The starting design is a 69-residue minibinder that lays its first strand along a strand of its target, the Thoeris protein ThsB, a TIR-like domain-containing protein from Bacillota.

Target sequence: MAYRNGTYVAFDGQGTTDPTQSNLKYLGLLRSWNNSKNYELTFSDSHLKTYRVLDTSQRRTLENRLMERLRNSKNMLLILSQNTNYDRGMLNFEIEKAVDVYKLPIIVAYTGCDYLLDARKYSNRWPKALEERIDNGSLLAIHISFKEKAIMNAIDQFSIHSSEDNRLTSALCTYVEDAYRSWNYL

Starting binder: MSYQLEHSISFKRKGKSKKLVNGKIEKEKDENGNKYLRVRSEEGDEIELPSNLTPQEIIEEARKRIYGE

Computed backbone of the complex, before any changes:
Amino acid sequence: MAYRNGTYVAFDGQGTTDPTQSNLKYLGLLRSWNNSKNYELTFSDSHLKTYRVLDTSQRRTLENRLMERLRNSKNMLLILSQNTNYDRGMLNFEIEKAVDVYKLPIIVAYTGCDYLLDARKYSNRWPKALEERIDNGSLLAIHISFKEKAIMNAIDQFSIHSSEDNRLTSALCTYVEDAYRSWNYL
Amino acid sequence: MSYQLEHSISFKRKGKSKKLVNGKIEKEKDENGNKYLRVRSEEGDEIELPSNLTPQEIIEEARKRIYGE
């Protein structure tokens, strides 16, 4: 089994169109912020293809490709916006496999805020797979604002390779207020 | 650089009420330096748990020991 070093970037869609069109702004920001860090960001294949209801063979092929990328990952960055539409199921599939099969810690980043001290304020954005795993405790997650210093630090700090001191202990971890103050976001 | 975390739990109670329970997890050490977890609900209930429990085990213990579930 290859060394797992990727950060699997997952994001919500905007309904009936290609999800990557609705999130190109966030992908561009992540790439820009990553120029000085060179983290291995893995983006979903679905933004390169027309999203469609497929026959069983085509769906299985897509699922296998997403699984391969998850298998090579050390954590997941999940981006949740105010315009969430979870009716397609690929995002929930990604979360389910990340947690249940690959045991990835999840970094949940919320757009539209400078800091985040209580993730439950944004529970209306949670995909079903995320909400269920928060409720039953099967998830290790940190919840942060979609801001450069928060994201870049979380990618480095939280992975399957993290030391005990950096280990997440619950599905609802957050950075303390002083972290956001140190970044000038609060 | 490593930044400090706040650790929380949230789960729905079993039964008809299904009320949402919120709490905090604090990593603690005893006089001898042995690590343990303190879980405190918003209602002020407290339990102490082994430091090696998974989040799922922490929720299960909170259900059992605080709420009788």

The binder's Gln4 and Glu6 pair backbone to backbone with the target's Val176 and Thr174. Its Tyr3 and Leu5 rest against aromatic target side chains, while Pro55 and Gln56, in a binder helix, meet the target around Gly137. All structures and outcomes here are computed predictions, untested by experiment. Each mutant is made from the best design so far, the incumbent, and compared with it.

## Position 3

May I ask whether Tyr3→Asn is bad news for binding? Yes, the prediction is worse, with no reliable placement of the binder. Tyr3 packs against the target's Asn153, Tyr175, Ala179 and Trp183, and hydrogen-bonds to Trp183. Small, polar asparagine probably cannot replace that broad ring.

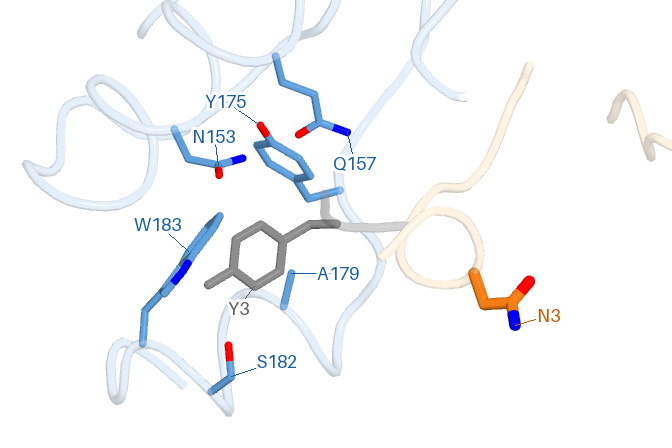
Tyr3→Asn overlaid on the incumbent's pose, with the old side chain gray, the new one orange, and target residues including Tyr175 and Trp183 blue. Throughout, dashed lines are the polar contacts of just the one model drawn; only those that persist from model to model count as bonds in the text.

## Position 6

Does Glu6→Gln favour binding or disfavour it? Disfavours it, in the model, leaving the pose uncertain. Glu6 holds the target's Thr174 through its backbone, which glutamine shares, so the contacts do not explain why removing the charge hurts.

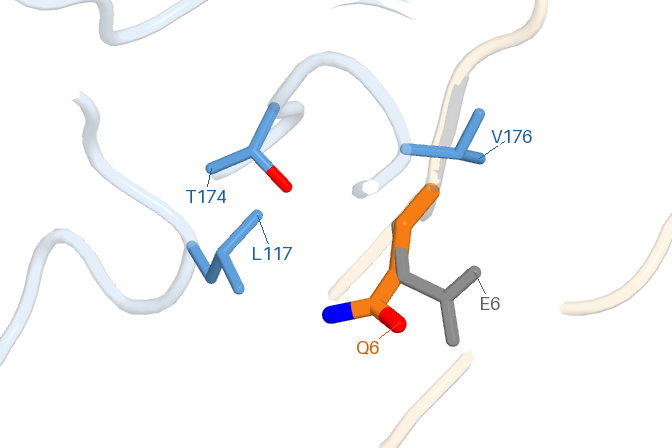
Glu6→Gln beside the target's Thr174 and Val176.

## Positions 22 and 56

What do Asn22→Phe and Gln56→Met do to the strength of the complex? They are predicted to weaken it, and no convincing pose emerges. Asn22 hydrogen-bonds to the target's Arg120, and Gln56's backbone to Gly137. Both replacements are hydrophobic, but arriving together, neither can be singled out.

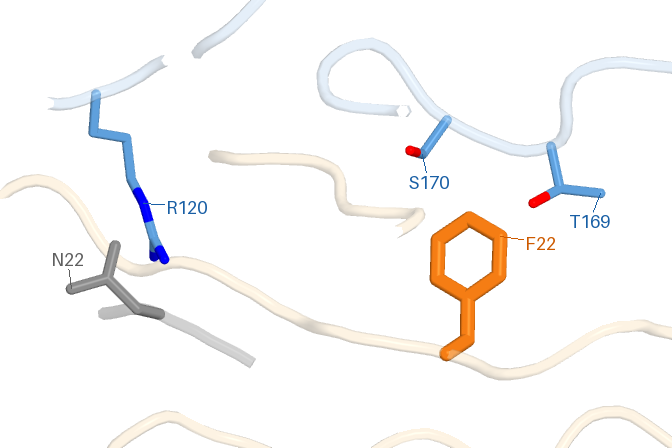
Asn22→Phe overlaid on the incumbent's pose, near the target's Arg120, Thr169 and Ser170.

## Position 10

Does Ser10→Arg weaken or strengthen binding? Neither; predicted binding is steady. Serine, on the binder's first strand, only grazes the target. Arginine packs against the target's Trp126 and Leu172 and forms salt bridges with Glu131 and Asp135. The cost of ordering and desolvating a long, charged side chain may cancel those gains.

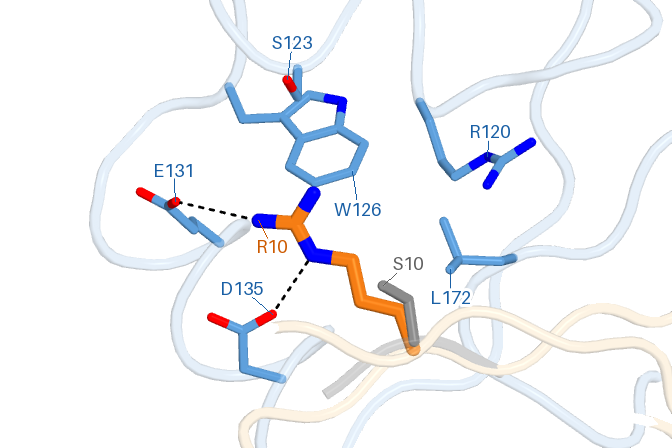
Ser10→Arg with the target's Trp126, Glu131, Asp135 and Leu172.

## Position 55

Gain, loss or no change from Pro55→Ile? A large predicted loss, with no dependable pose. Pro55 nestles against the target's Gly137, Leu140, Thr169 and Ser170. Isoleucine is also nonpolar, so proline's compact shape or its restraint on the backbone may be what counts.

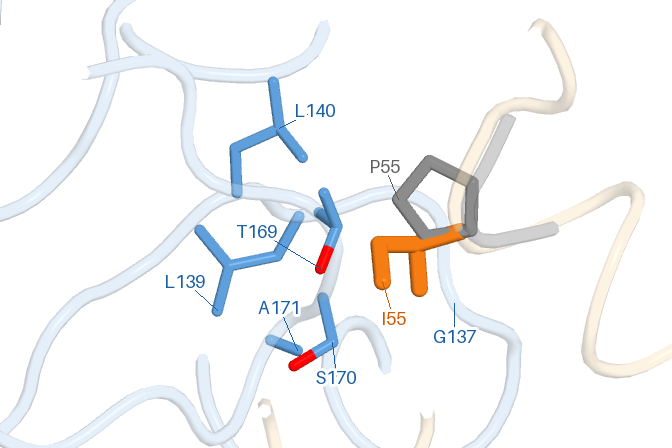
Pro55→Ile overlaid on the incumbent's pose, near the target's Gly137, Leu140, Thr169 and Ser170.

## Position 27

Does Lys27→Asp improve binding? No, it is roughly neutral in the model. Lysine, on the binder's second strand, brushes the target's Glu164, Arg167 and Thr169; aspartate makes no lasting contact. Elsewhere, the binder's Ser8 gains backbone pairing with the target's Leu172, while its His7 loses packing and its Asn22 a hydrogen bond. The starting design remains the incumbent.

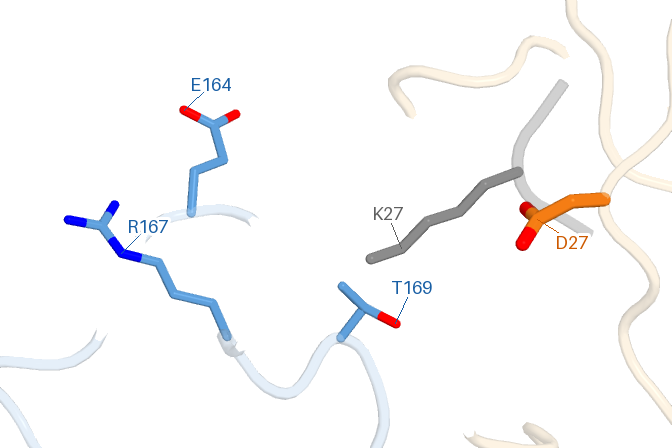
Lys27→Asp near the target's Glu164, Arg167 and Thr169.

## Position 12

Might I ask whether Lys12→Tyr is bad news for binding? No, the prediction is good news, and this mutant becomes the incumbent. Lys12, in a binder loop, packs against the target's Asp135 and bonds to it through the backbone. Tyrosine only skims that residue, so the contacts leave the improvement unexplained.

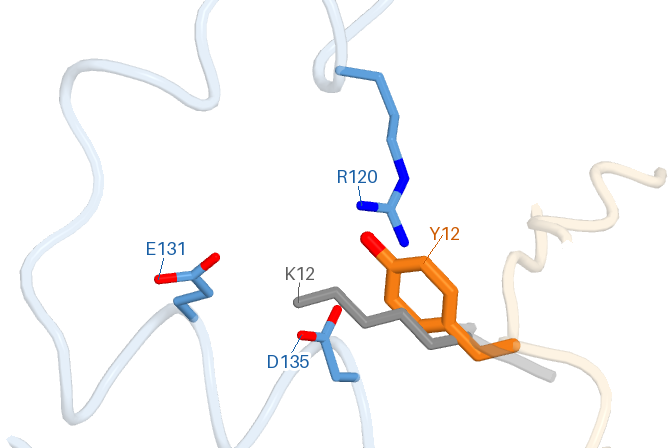
Lys12→Tyr near the target's Arg120, Glu131 and Asp135.

## Position 6 again

Does Glu6→Ile favour binding or disfavour it? The model strongly disfavours it and cannot settle on a pose. Isoleucine generally suits strands and could still offer its backbone to the target's Thr174. As with glutamine, a negative charge is lost, but no contact shows why that should matter.

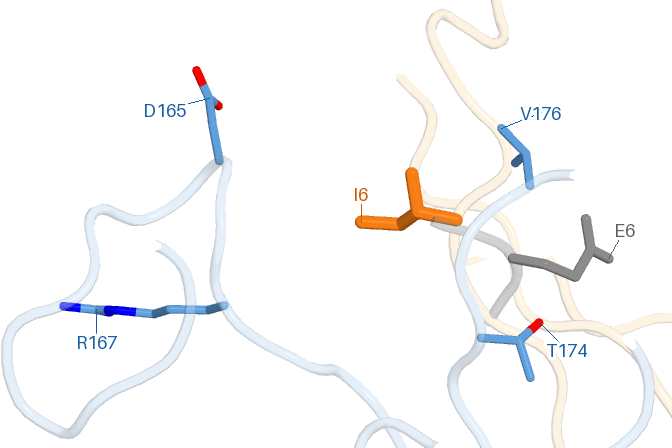
Glu6→Ile overlaid on the incumbent's pose, near the target's Thr174 and Val176.

## Position 56

What does Gln56→Asn do to the strength of the complex? It weakens it greatly, by prediction. The side chain is just one methylene shorter, and the backbone hydrogen bond to the target's Gly137 survives. Asparagine's poorer fit to helices might contribute, but the contacts offer no cause.

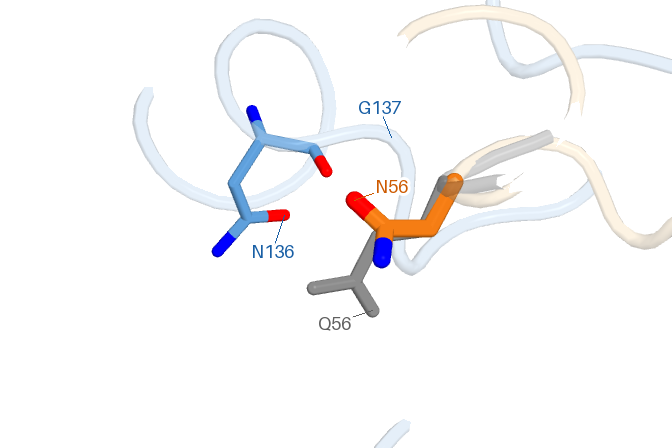
Gln56→Asn beside the target's Asn136 and Gly137.

## Positions 5 and 6

Do Leu5→Tyr and Glu6→Ile weaken or strengthen binding? They weaken predicted binding sharply. Leu5 packs against the target's Phe158 and Tyr175; tyrosine also reaches Ile142, Asn166, Leu168 and Cys173, and hydrogen-bonds to the backbone of Asp165. The new isoleucine keeps the strand pairing and touches the target's Val176. Glu6→Ile alone is also very costly in this incumbent, so the tyrosine need not be at fault.

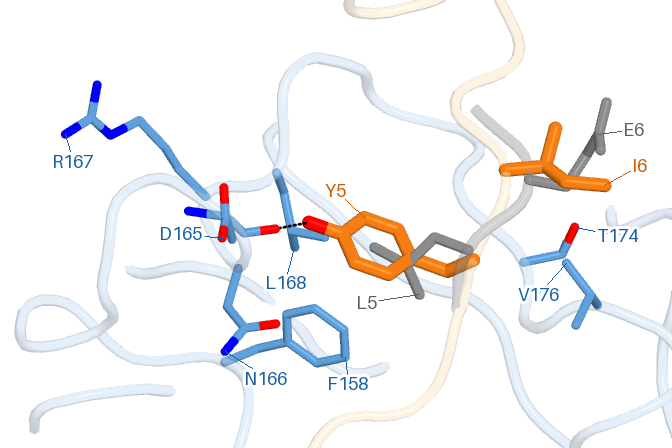
Leu5→Tyr and Glu6→Ile with the target's Phe158, Asp165, Leu168, Thr174 and Val176.

## Position 7

Gain, loss or no change from His7→Asn? A predicted loss. Asparagine keeps histidine's hydrogen bond to the target's Thr169 and its packing on Cys173, but no longer packs on Thr169. The binder's Tyr12 gains contact with the target's Glu131, while its Lys27, Pro55 and Gln56 shed contacts. Perhaps the smaller side chain lets the binder shift.

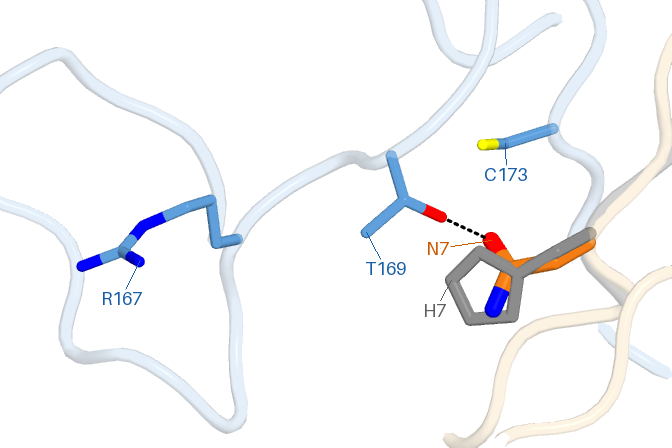
His7→Asn beside the target's Thr169 and Cys173.

## Position 10 again

Does Ser10→Gly improve binding? Yes, the predicted gain is large, giving a new incumbent. Glycine, like serine, hardly touches the target. Nearby, the binder's Ser8 pairs with the backbone of the target's Leu172, and its Tyr12 packs against and hydrogen-bonds to Glu131, though His7, Lys27 and Pro55 in the binder lose contacts. Glycine's flexibility may let the strand settle, but these new contacts also appear in unimproved mutants, so they cannot be the whole story.

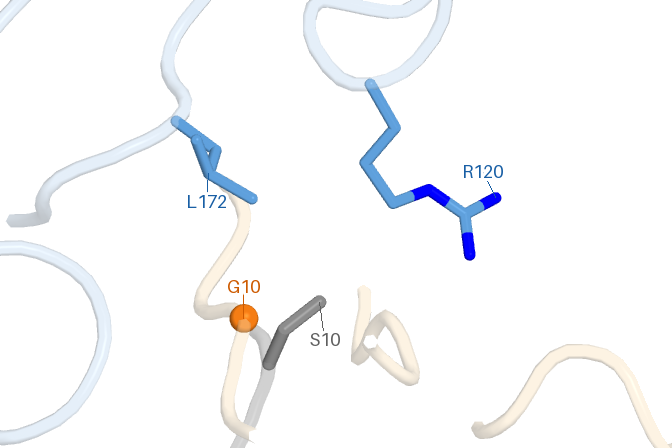
Ser10→Gly near the target's Arg120 and Leu172.

## Position 6 alongside Gly10

May I ask whether Glu6→Ile is bad news in this incumbent? Yes, very bad news for predicted binding, and the pose is again unresolved. Glu6 here packs on the target's Val176 as well as pairing with Thr174. Isoleucine could plausibly do both, so the loss stays unexplained.

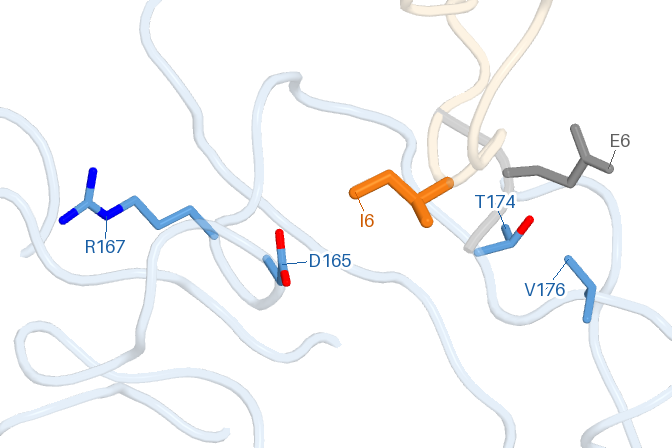
Glu6→Ile overlaid on the incumbent's pose, near the target's Arg167, Thr174 and Val176.

## Positions 5 and 20

Do Leu5→Tyr and Leu20→Met favour binding or disfavour it? They favour it, in the model, and both pass into the new incumbent. Tyr5 again extends beyond leucine's contacts, reaching the target's Ile142, Leu168 and the backbone of Asp165, among others. Met20, in a binder loop, keeps leucine's contacts with the target's Arg120 and Trp126 and adds Ile134. Fuller packing could help at either site; the credit cannot be divided.

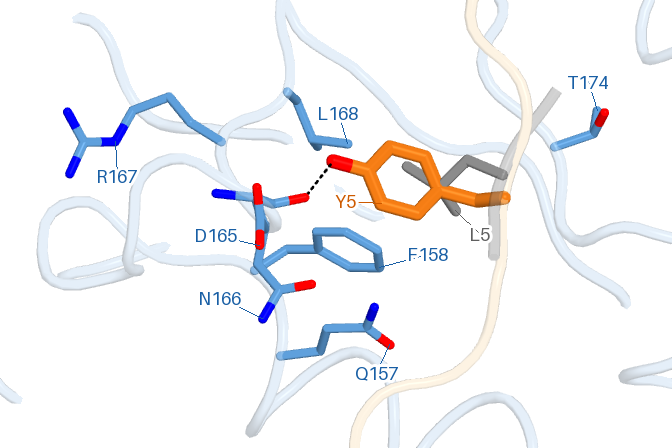
Leu5→Tyr with the target's Phe158, Asp165, Asn166 and Leu168.

## Position 6 alongside Tyr5 and Met20

What does Glu6→Ile now do to the strength of the complex? Nothing notable is predicted, and the incumbent stays. Isoleucine keeps glutamate's contacts with the target's Thr174 and Val176, and the binder's Ser8 adds backbone pairing with Ala171. A better-anchored binder may absorb a previously costly mutation. Tyr5 without Met20 and Gly10 does not confer that tolerance.

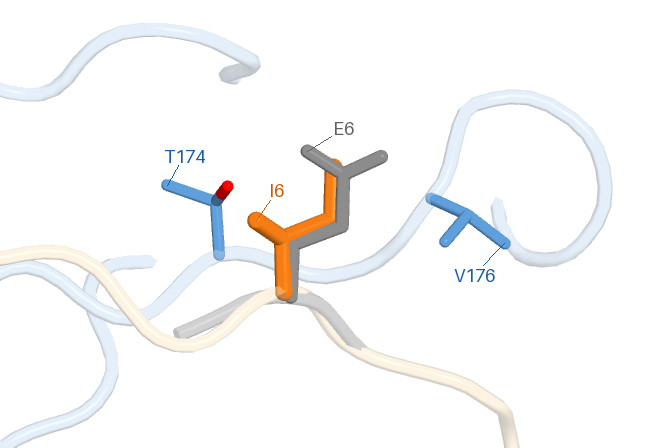
Glu6→Ile beside the target's Thr174 and Val176.

## Position 5

Does Tyr5→Ile weaken or strengthen binding? Neither; the prediction holds steady, and Tyr5 stays. Isoleucine gives up the hydrogen bond to the target's Asp165 and some packing, but still meets Ile142, Phe158 and Tyr175, and adds Thr174. Covering that hydrophobic patch appears to be enough.

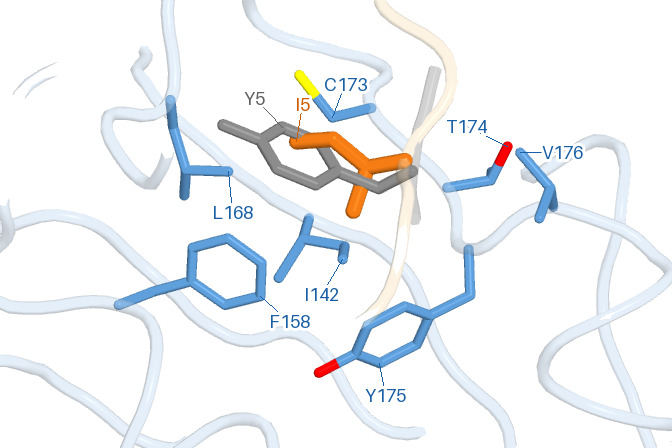
Tyr5→Ile with the target's Ile142, Phe158, Thr174 and Tyr175.

## Positions 11 and 56

Gain, loss or no change from Phe11→Ile and Gln56→Tyr? A heavy predicted loss. Phe11 grazes the target's Asp135, whereas isoleucine makes no stable contact. Tyr56 packs on the target's Asn136 instead of Gly137, and the binder's Tyr12 loses its bonds to Glu131 and Asp135. That loop may be displaced, and either mutation could be responsible.

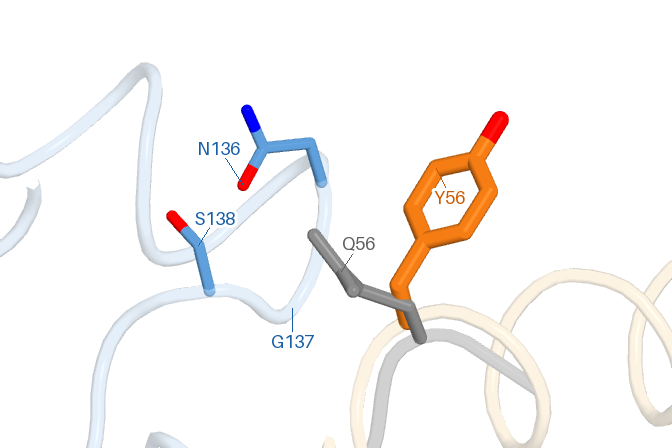
Gln56→Tyr near the target's Asn136, Gly137 and Ser138.

## Position 1

Does Met1→Arg improve binding? No, it is predicted to be roughly neutral. Methionine just brushes the target's Asn153 and arginine finds no steady partner, as might be expected at a loose chain end.

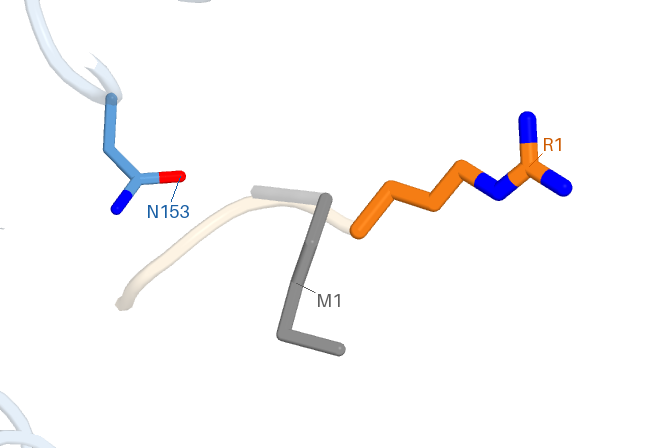
Met1→Arg near the target's Asn153.

## What this target wants

The best design carries Leu5→Tyr, Ser10→Gly, Lys12→Tyr and Leu20→Met. It is predicted to bind far better than the start, with a confidently modelled interface.

Final binder: MSYQYEHSIGFYRKGKSKKMVNGKIEKEKDENGNKYLRVRSEEGDEIELPSNLTPQEIIEEARKRIYGE

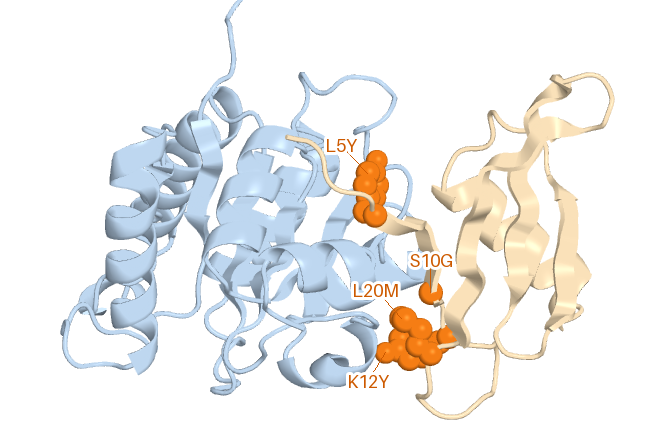
The final complex, with the target pale blue, the binder pale orange and the mutated side chains as orange spheres.

The predictions favour a binder whose residues 4, 6 and 8 pair through the backbone with the target's Val176, Thr174 and Leu172. Along that stretch, they favour an aromatic Tyr3 against the target's Tyr175 and Trp183, a sizeable hydrophobic residue at 5 against Ile142 and Phe158, and histidine at 7 beside Thr169. Further on, they favour glycine at 10, tyrosine at 12 by the target's Glu131 and Asp135, and a nonpolar residue at 20 against Trp126, though methionine's own contribution is never isolated.

They argue against shrinking the binder's Tyr3 or His7 to asparagine, and against disturbing Pro55 or Gln56 beside the target's Gly137. Glutamate is the safest choice at binder position 6, where isoleucine is tolerated only in the best design. Extra contacts alone, even salt bridges, do not guarantee better predicted binding.